Fitting a helical minibinder to Paracoccus ribonuclease H

This site on Paracoccus ribonuclease H poses a problem of mixed chemistry. Its helices, strands and loops put arginines and aspartates close to aromatic and aliphatic side chains, so a binder has to cover greasy surface while leaving the charged groups either partnered or in water.

Target sequence: MPTHPSSPCDAKPVAGKTRLKIYTDGSSLGNTGPSGWAYVVVAVDADGNVVDRHERSMAGRNVSTNNRAEMAAALNAMQFADSYRTPEGQPAASVMICTDSQYVLKGFTEWLPGWMARGWRKSNGDAVENRDLWERLMAAAEGLPLTWHKIKGHSGHPENERADQLAKAAAERAAAQLNIPA

Starting binder, 69 residues with two helices facing the site: DKIEEEIKEFLKELLALMKEALDEFDEFMWEIYENKGDGASDESIEFKEKIQKNLQREIQILERAIKKL

All structures and binding changes here are computed, not measured, and reflect how a prediction model rates each variant's interface. Each round makes one or two swaps in the parent, the best design so far, and is compared with it.

Round 1 swaps Trp30 to Asn in the binder's first helix, which is expected to reduce affinity sharply. The tryptophan lies against the target's strand residues Ser35, Gly36, Trp37, Met58 and Ala59, along with Gly60, Ala69 and Ala72. Such small neighbours leave room for a broad ring, which asparagine probably cannot replace. The model cannot place this variant with confidence, so its contacts are unknown.

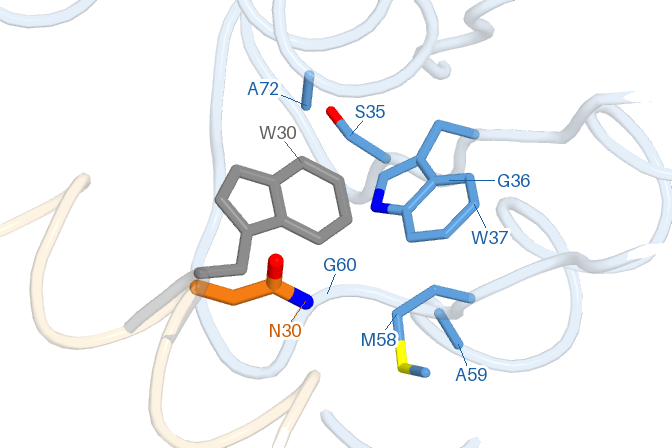
Trp30 to Asn, laid onto the parent's pose near target Ser35, Trp37, Met58 and Ala72, with the old side chain gray, the new one orange and target residues blue. Dashes in these pictures mark polar contacts in a single prediction; the description keeps to bonds found in a majority of the models.

Round 2 changes Lys53 to Gln in the second helix, and the variant is predicted to bind worse. Lysine rests against the target's Gln79 and forms a salt bridge with its Asp82. Glutamine keeps only a hydrogen bond to Asp82, and binder Gln52 and Gln56 each lose a hydrogen bond too. The positive charge and long reach both seem useful.

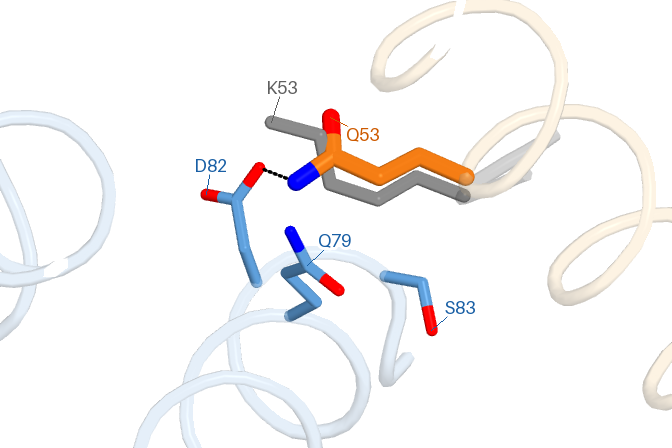
Lys53 to Gln, with target Gln79, Asp82 and Ser83.

In round 3, Glu27 to Asp in the first helix is expected to hurt badly. Both acids touch the target's Met58 and pair with its Arg61, so the direct contacts do not explain the drop. Binder Trp30 does lose touch with target Ala72, which may signal a shifted helix.

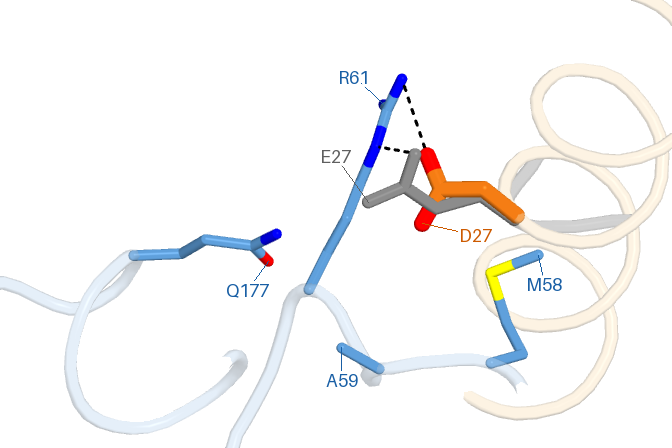
Glu27 to Asp, with target Met58, Ala59 and Arg61.

Round 4 combines Glu46 to Asp with Arg57 to His, both in the second helix, and is expected to reduce affinity. Asp46 makes a salt bridge with the target's Arg136, which the glutamate only grazed. His57 hydrogen-bonds to the backbone of target Ser83 and stays against Arg85 without arginine's like-charge repulsion. Both changes look reasonable, leaving the loss unexplained.

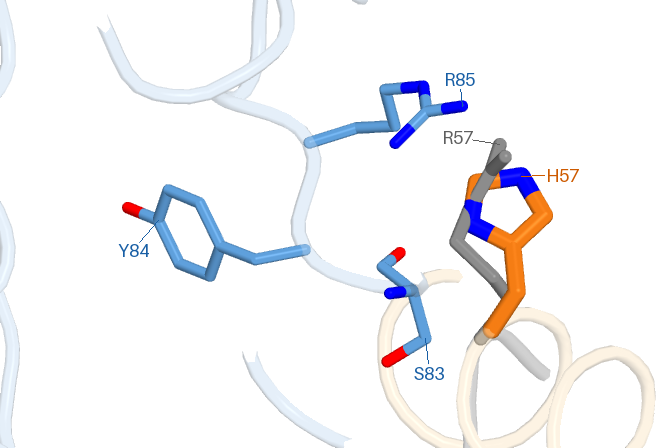
Arg57 to His, with target Ser83, Tyr84 and Arg85.

Round 5 swaps Asp26 to Met in the first helix and is predicted to bind far better. Aspartate offers a salt bridge to the target's Arg56, while methionine nestles against that arginine and also reaches target Trp37 and Asn76. Covering this partly greasy patch apparently outweighs both the ion pair and the contacts that binder Gln56 loses with target Phe80 and Ser83. The Met26 variant becomes the parent.

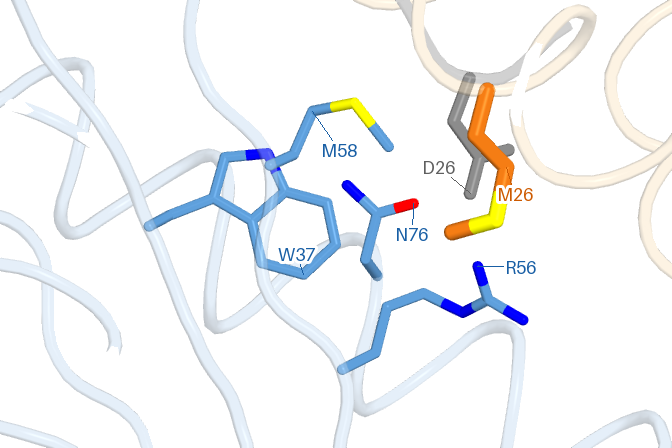
Asp26 to Met, with target Trp37, Arg56, Met58 and Asn76.

Round 6 puts Lys36 to Pro in the binder's loop, with little change in predicted binding. Lysine touches the target's Asp132 and proline finds no lasting partner, so that contact seems to be worth little. The parent stays.

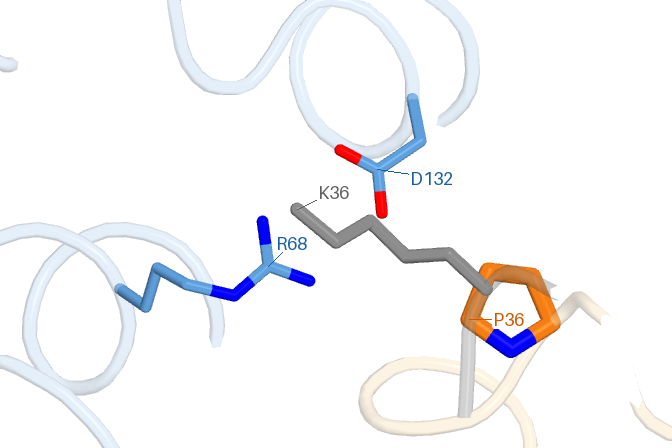
Lys36 to Pro, with target Arg68 and Asp132.

Round 7 pairs Met26 to Asp with Lys53 to Thr, and is expected to hurt greatly. Position 26 regains its salt bridge to target Arg56 but gives up Trp37 and Asn76. Thr53 touches target Ser83 in place of Gln79 and Asp82, and binder Gln52 loses its hydrogen bonds. Undoing round 5 probably explains much of this, and the threonine's share cannot be separated.

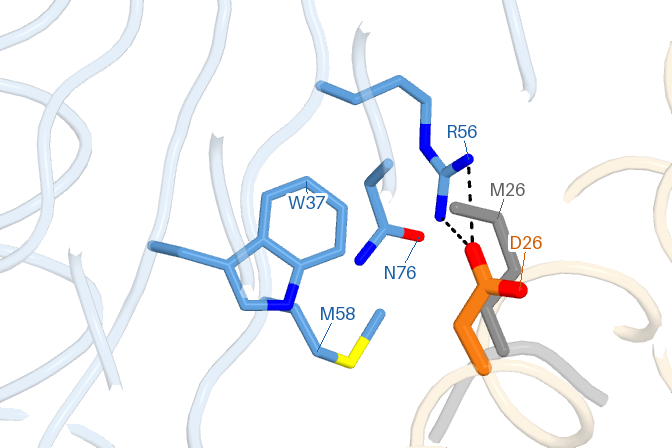
Met26 to Asp, with target Trp37, Arg56, Met58 and Asn76.

With Glu46 to Ser and Glu49 to Phe in the second helix, round 8 is predicted to bind worse. Ser46 loses a marginal contact with the target's Arg136, while Phe49 trades a salt bridge to that arginine for contact with target Leu75 and Gln79. Binder Asp42 picks up Arg136 but also comes near the like-charged target Glu135. The lost Glu49 bridge is a plausible cause, though neither swap is tested alone.

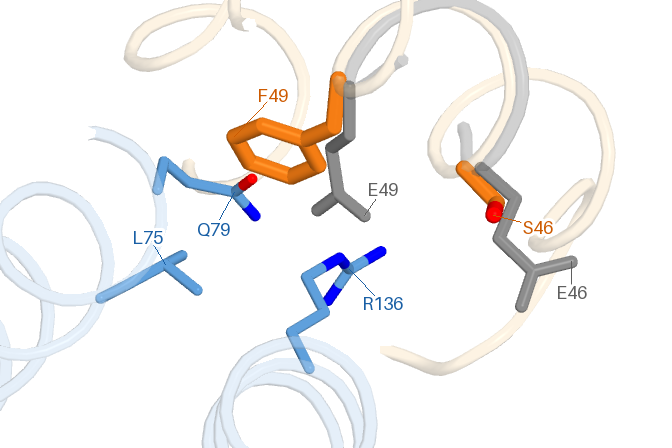
Glu49 to Phe and Glu46 to Ser, with target Leu75, Gln79 and Arg136.

Round 9 tries Lys36 to Arg, which is expected neither to help nor to hurt. Arginine keeps the charge but, like proline, does not hold the contact with target Asp132. This loop position appears tolerant, and the lysine stays.

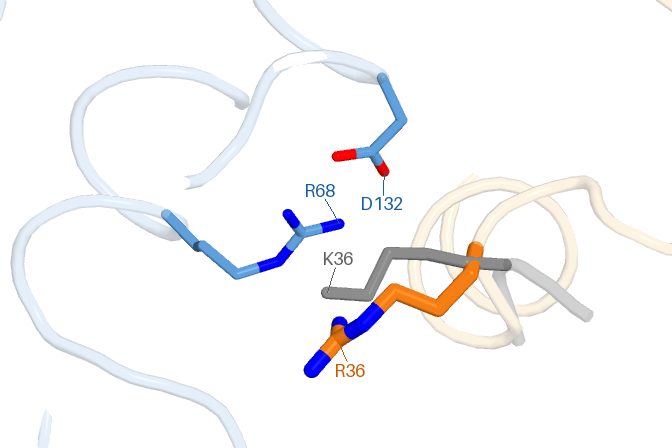
Lys36 to Arg, with target Arg68 and Asp132.

Round 10 makes Gln60 to Ile and Arg64 to His late in the second helix, and is expected to enhance affinity. Gln60 hydrogen-bonds to the target's Ser83 and Arg85 backbone and touches Tyr84. Isoleucine gives up those bonds and sits against Phe80, Ser83 and Tyr84, while binder Gln56 regains contact with Phe80 and Ser83. His64 keeps the arginine's bond to the target Arg85 backbone and its contacts with Thr86 and Pro87. A nonpolar group beside two aromatic rings is the likelier source of the gain, but credit belongs to the pair, and both swaps enter the parent.

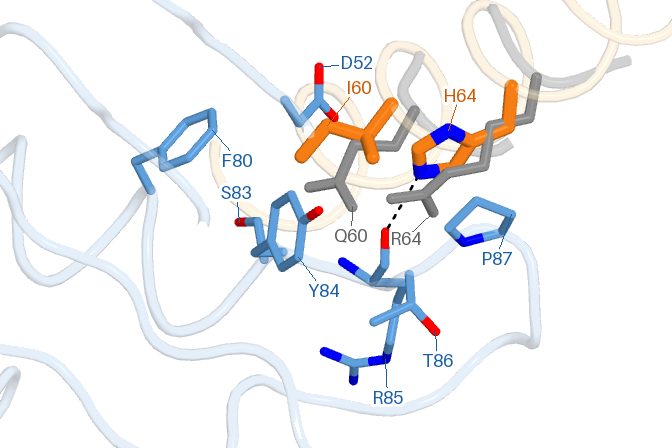
Gln60 to Ile and Arg64 to His, with target Phe80, Ser83, Tyr84, Arg85, Thr86 and Pro87.

In round 11, Glu27 to Gly and Lys67 to Arg leave expected affinity about the same, and neither is kept. Glycine hardly reaches the target's Met58 or Arg61, but binder Glu24 takes over the salt bridge to Arg61. Near the end of the second helix, Arg67 pairs with target Asp52 as lysine does. Glu27 thus looks dispensable in this parent, which suggests that round 3 reflects something particular to aspartate or to the earlier parent.

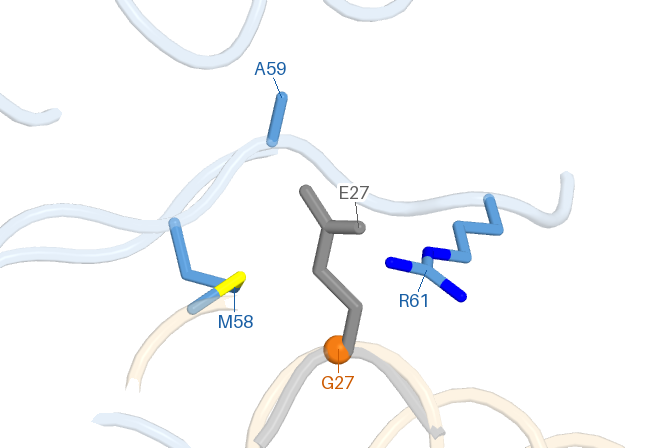
Glu27 to Gly, with target Met58, Ala59 and Arg61.

Round 12 shortens two acids in the second helix, Glu49 to Asp and Glu63 to Asp, and is predicted to bind much worse. Asp49 still pairs with the target's Arg136 and adds a hydrogen bond to Gln79, while Asp63 loses a faint contact with target His54. Binder Trp30 and Tyr33 lose target Ala72 and Leu133, respectively. Perhaps a shorter bridge unsettles these aromatics, but either swap could be responsible.

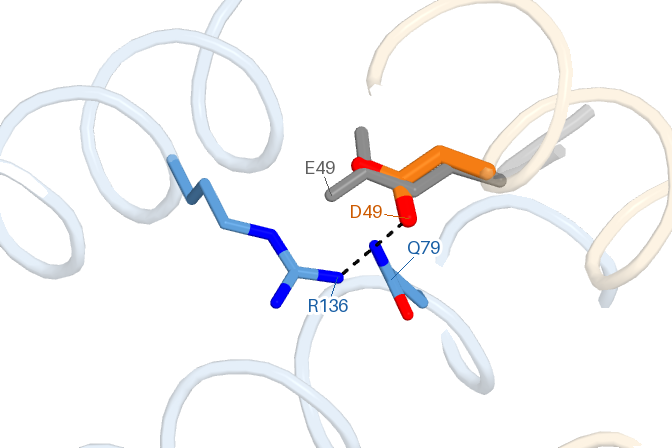
Glu49 to Asp, with target Gln79 and Arg136.

Round 13 makes Lys67 to Arg alone, and the variant is predicted to bind about as well as the parent. Either base forms the salt bridge with target Asp52, so there is no evident reason to replace the lysine.

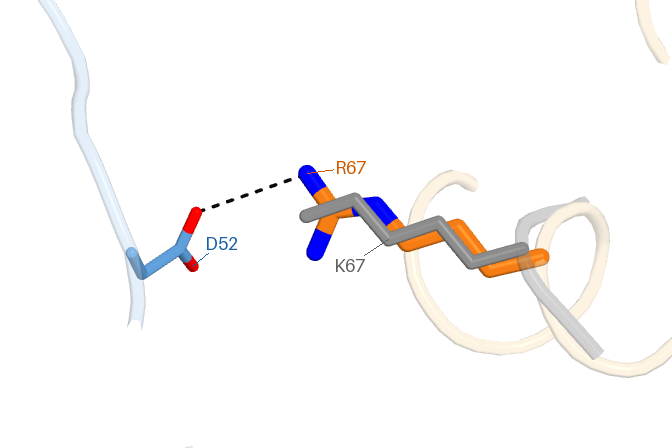
Lys67 to Arg, with target Asp52.

Round 14 changes Phe28 to Glu in the first helix, with no clear effect on expected affinity. Phenylalanine has no regular target partner, and glutamate only brushes the target's Arg61, probably too loosely for the opposite charges to matter. The swap is not kept.

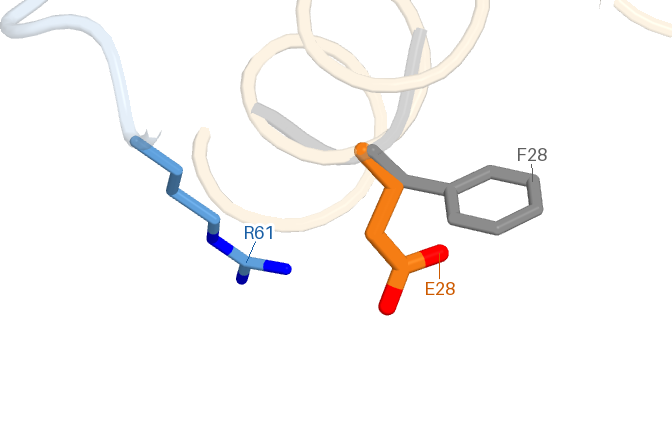
Phe28 to Glu, with target Arg61.

Round 15, Leu22 to Glu in the first helix with Glu63 to Leu in the second, is expected to hurt. Glu22 keeps leucine's contact with the target's Arg56 and adds a salt bridge, while position 63 still only skims target His54. The contacts give no clear cause, though a charge at 22 may be costly to shield from water.

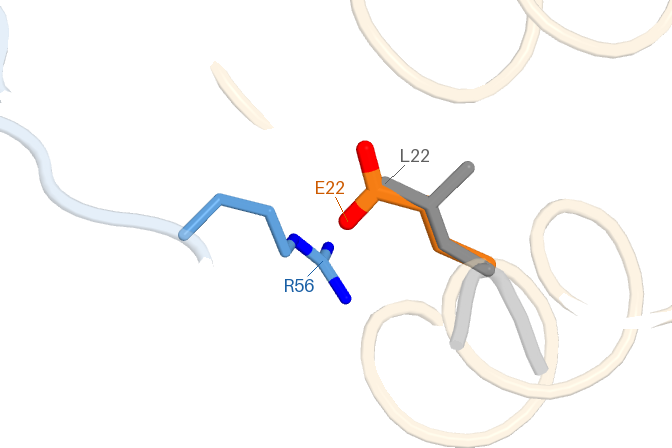
Leu22 to Glu, with target Arg56.

In round 16, Asp23 to Glu in the first helix and Glu46 to Thr in the second leave predicted binding essentially unchanged. Position 23 loses its salt bridge to target Arg56 and only grazes that strand, while Thr46 gains a hydrogen bond to target Arg136. The effects may cancel or both be small, and the parent stays.

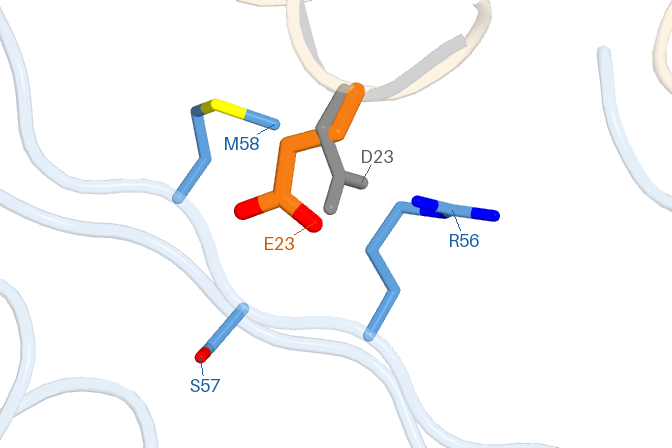
Asp23 to Glu, with target Arg56, Ser57 and Met58.

Round 17 combines Asp23 to Glu with Gln56 to Leu in the second helix, and is expected to make little difference to affinity. Glu23 again lacks the bridge to target Arg56, and Leu56 touches the same target Phe80 and Ser83 as glutamine. Binder Leu22 and Gln52 also lose contact with target Arg56 and Asn76, respectively. Two similar results suggest that the Asp23 bridge is not essential.

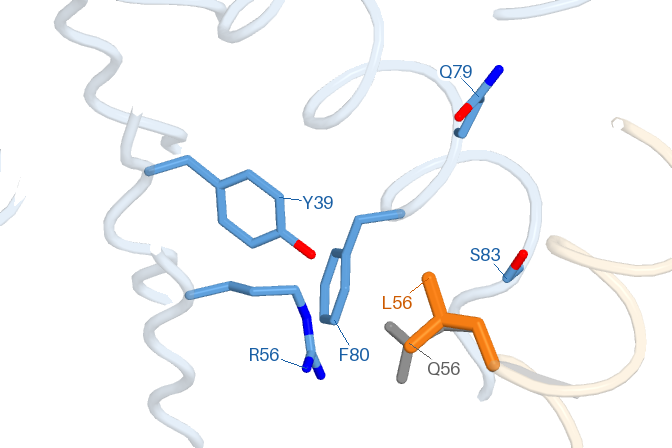
Gln56 to Leu, with target Tyr39, Gln79, Phe80 and Ser83.

The best design overall is the round 10 parent, carrying Asp26 to Met, Gln60 to Ile and Arg64 to His. It has a confidently modelled interface and is predicted to bind far better than the start.

Final sequence: DKIEEEIKEFLKELLALMKEALDEFMEFMWEIYENKGDGASDESIEFKEKIQKNLQREIIILEHAIKKL

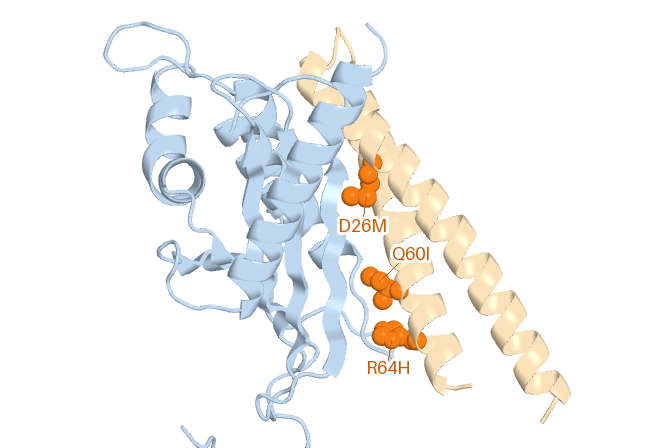
The final complex, target pale blue and binder pale orange, with the changed side chains Met26, Ile60 and His64 as orange spheres.

For this target, the predictions favor a large aromatic at binder position 30 over the small residues around target Gly36, with a flexible nonpolar side chain at 26 against target Trp37 and Arg56. They also favor Ile60 by target Phe80 and Tyr84, at least together with His64. Around these, they support keeping binder Lys53 for target Asp82 and, less certainly, Glu49 for target Arg136 and Leu22 against target Arg56. Binder Tyr33 and Glu34 engage target Arg68 but are never varied, so their value is untested.

Binder positions 28 and 36 tolerate the swaps tried, and 67 accepts either lysine or arginine. The predictions disfavor a small polar residue at 30, aspartate at 26 or 27, and glutamine at 53. They also warn against assuming that another salt bridge will help, since several variants gain one and are still predicted to bind worse.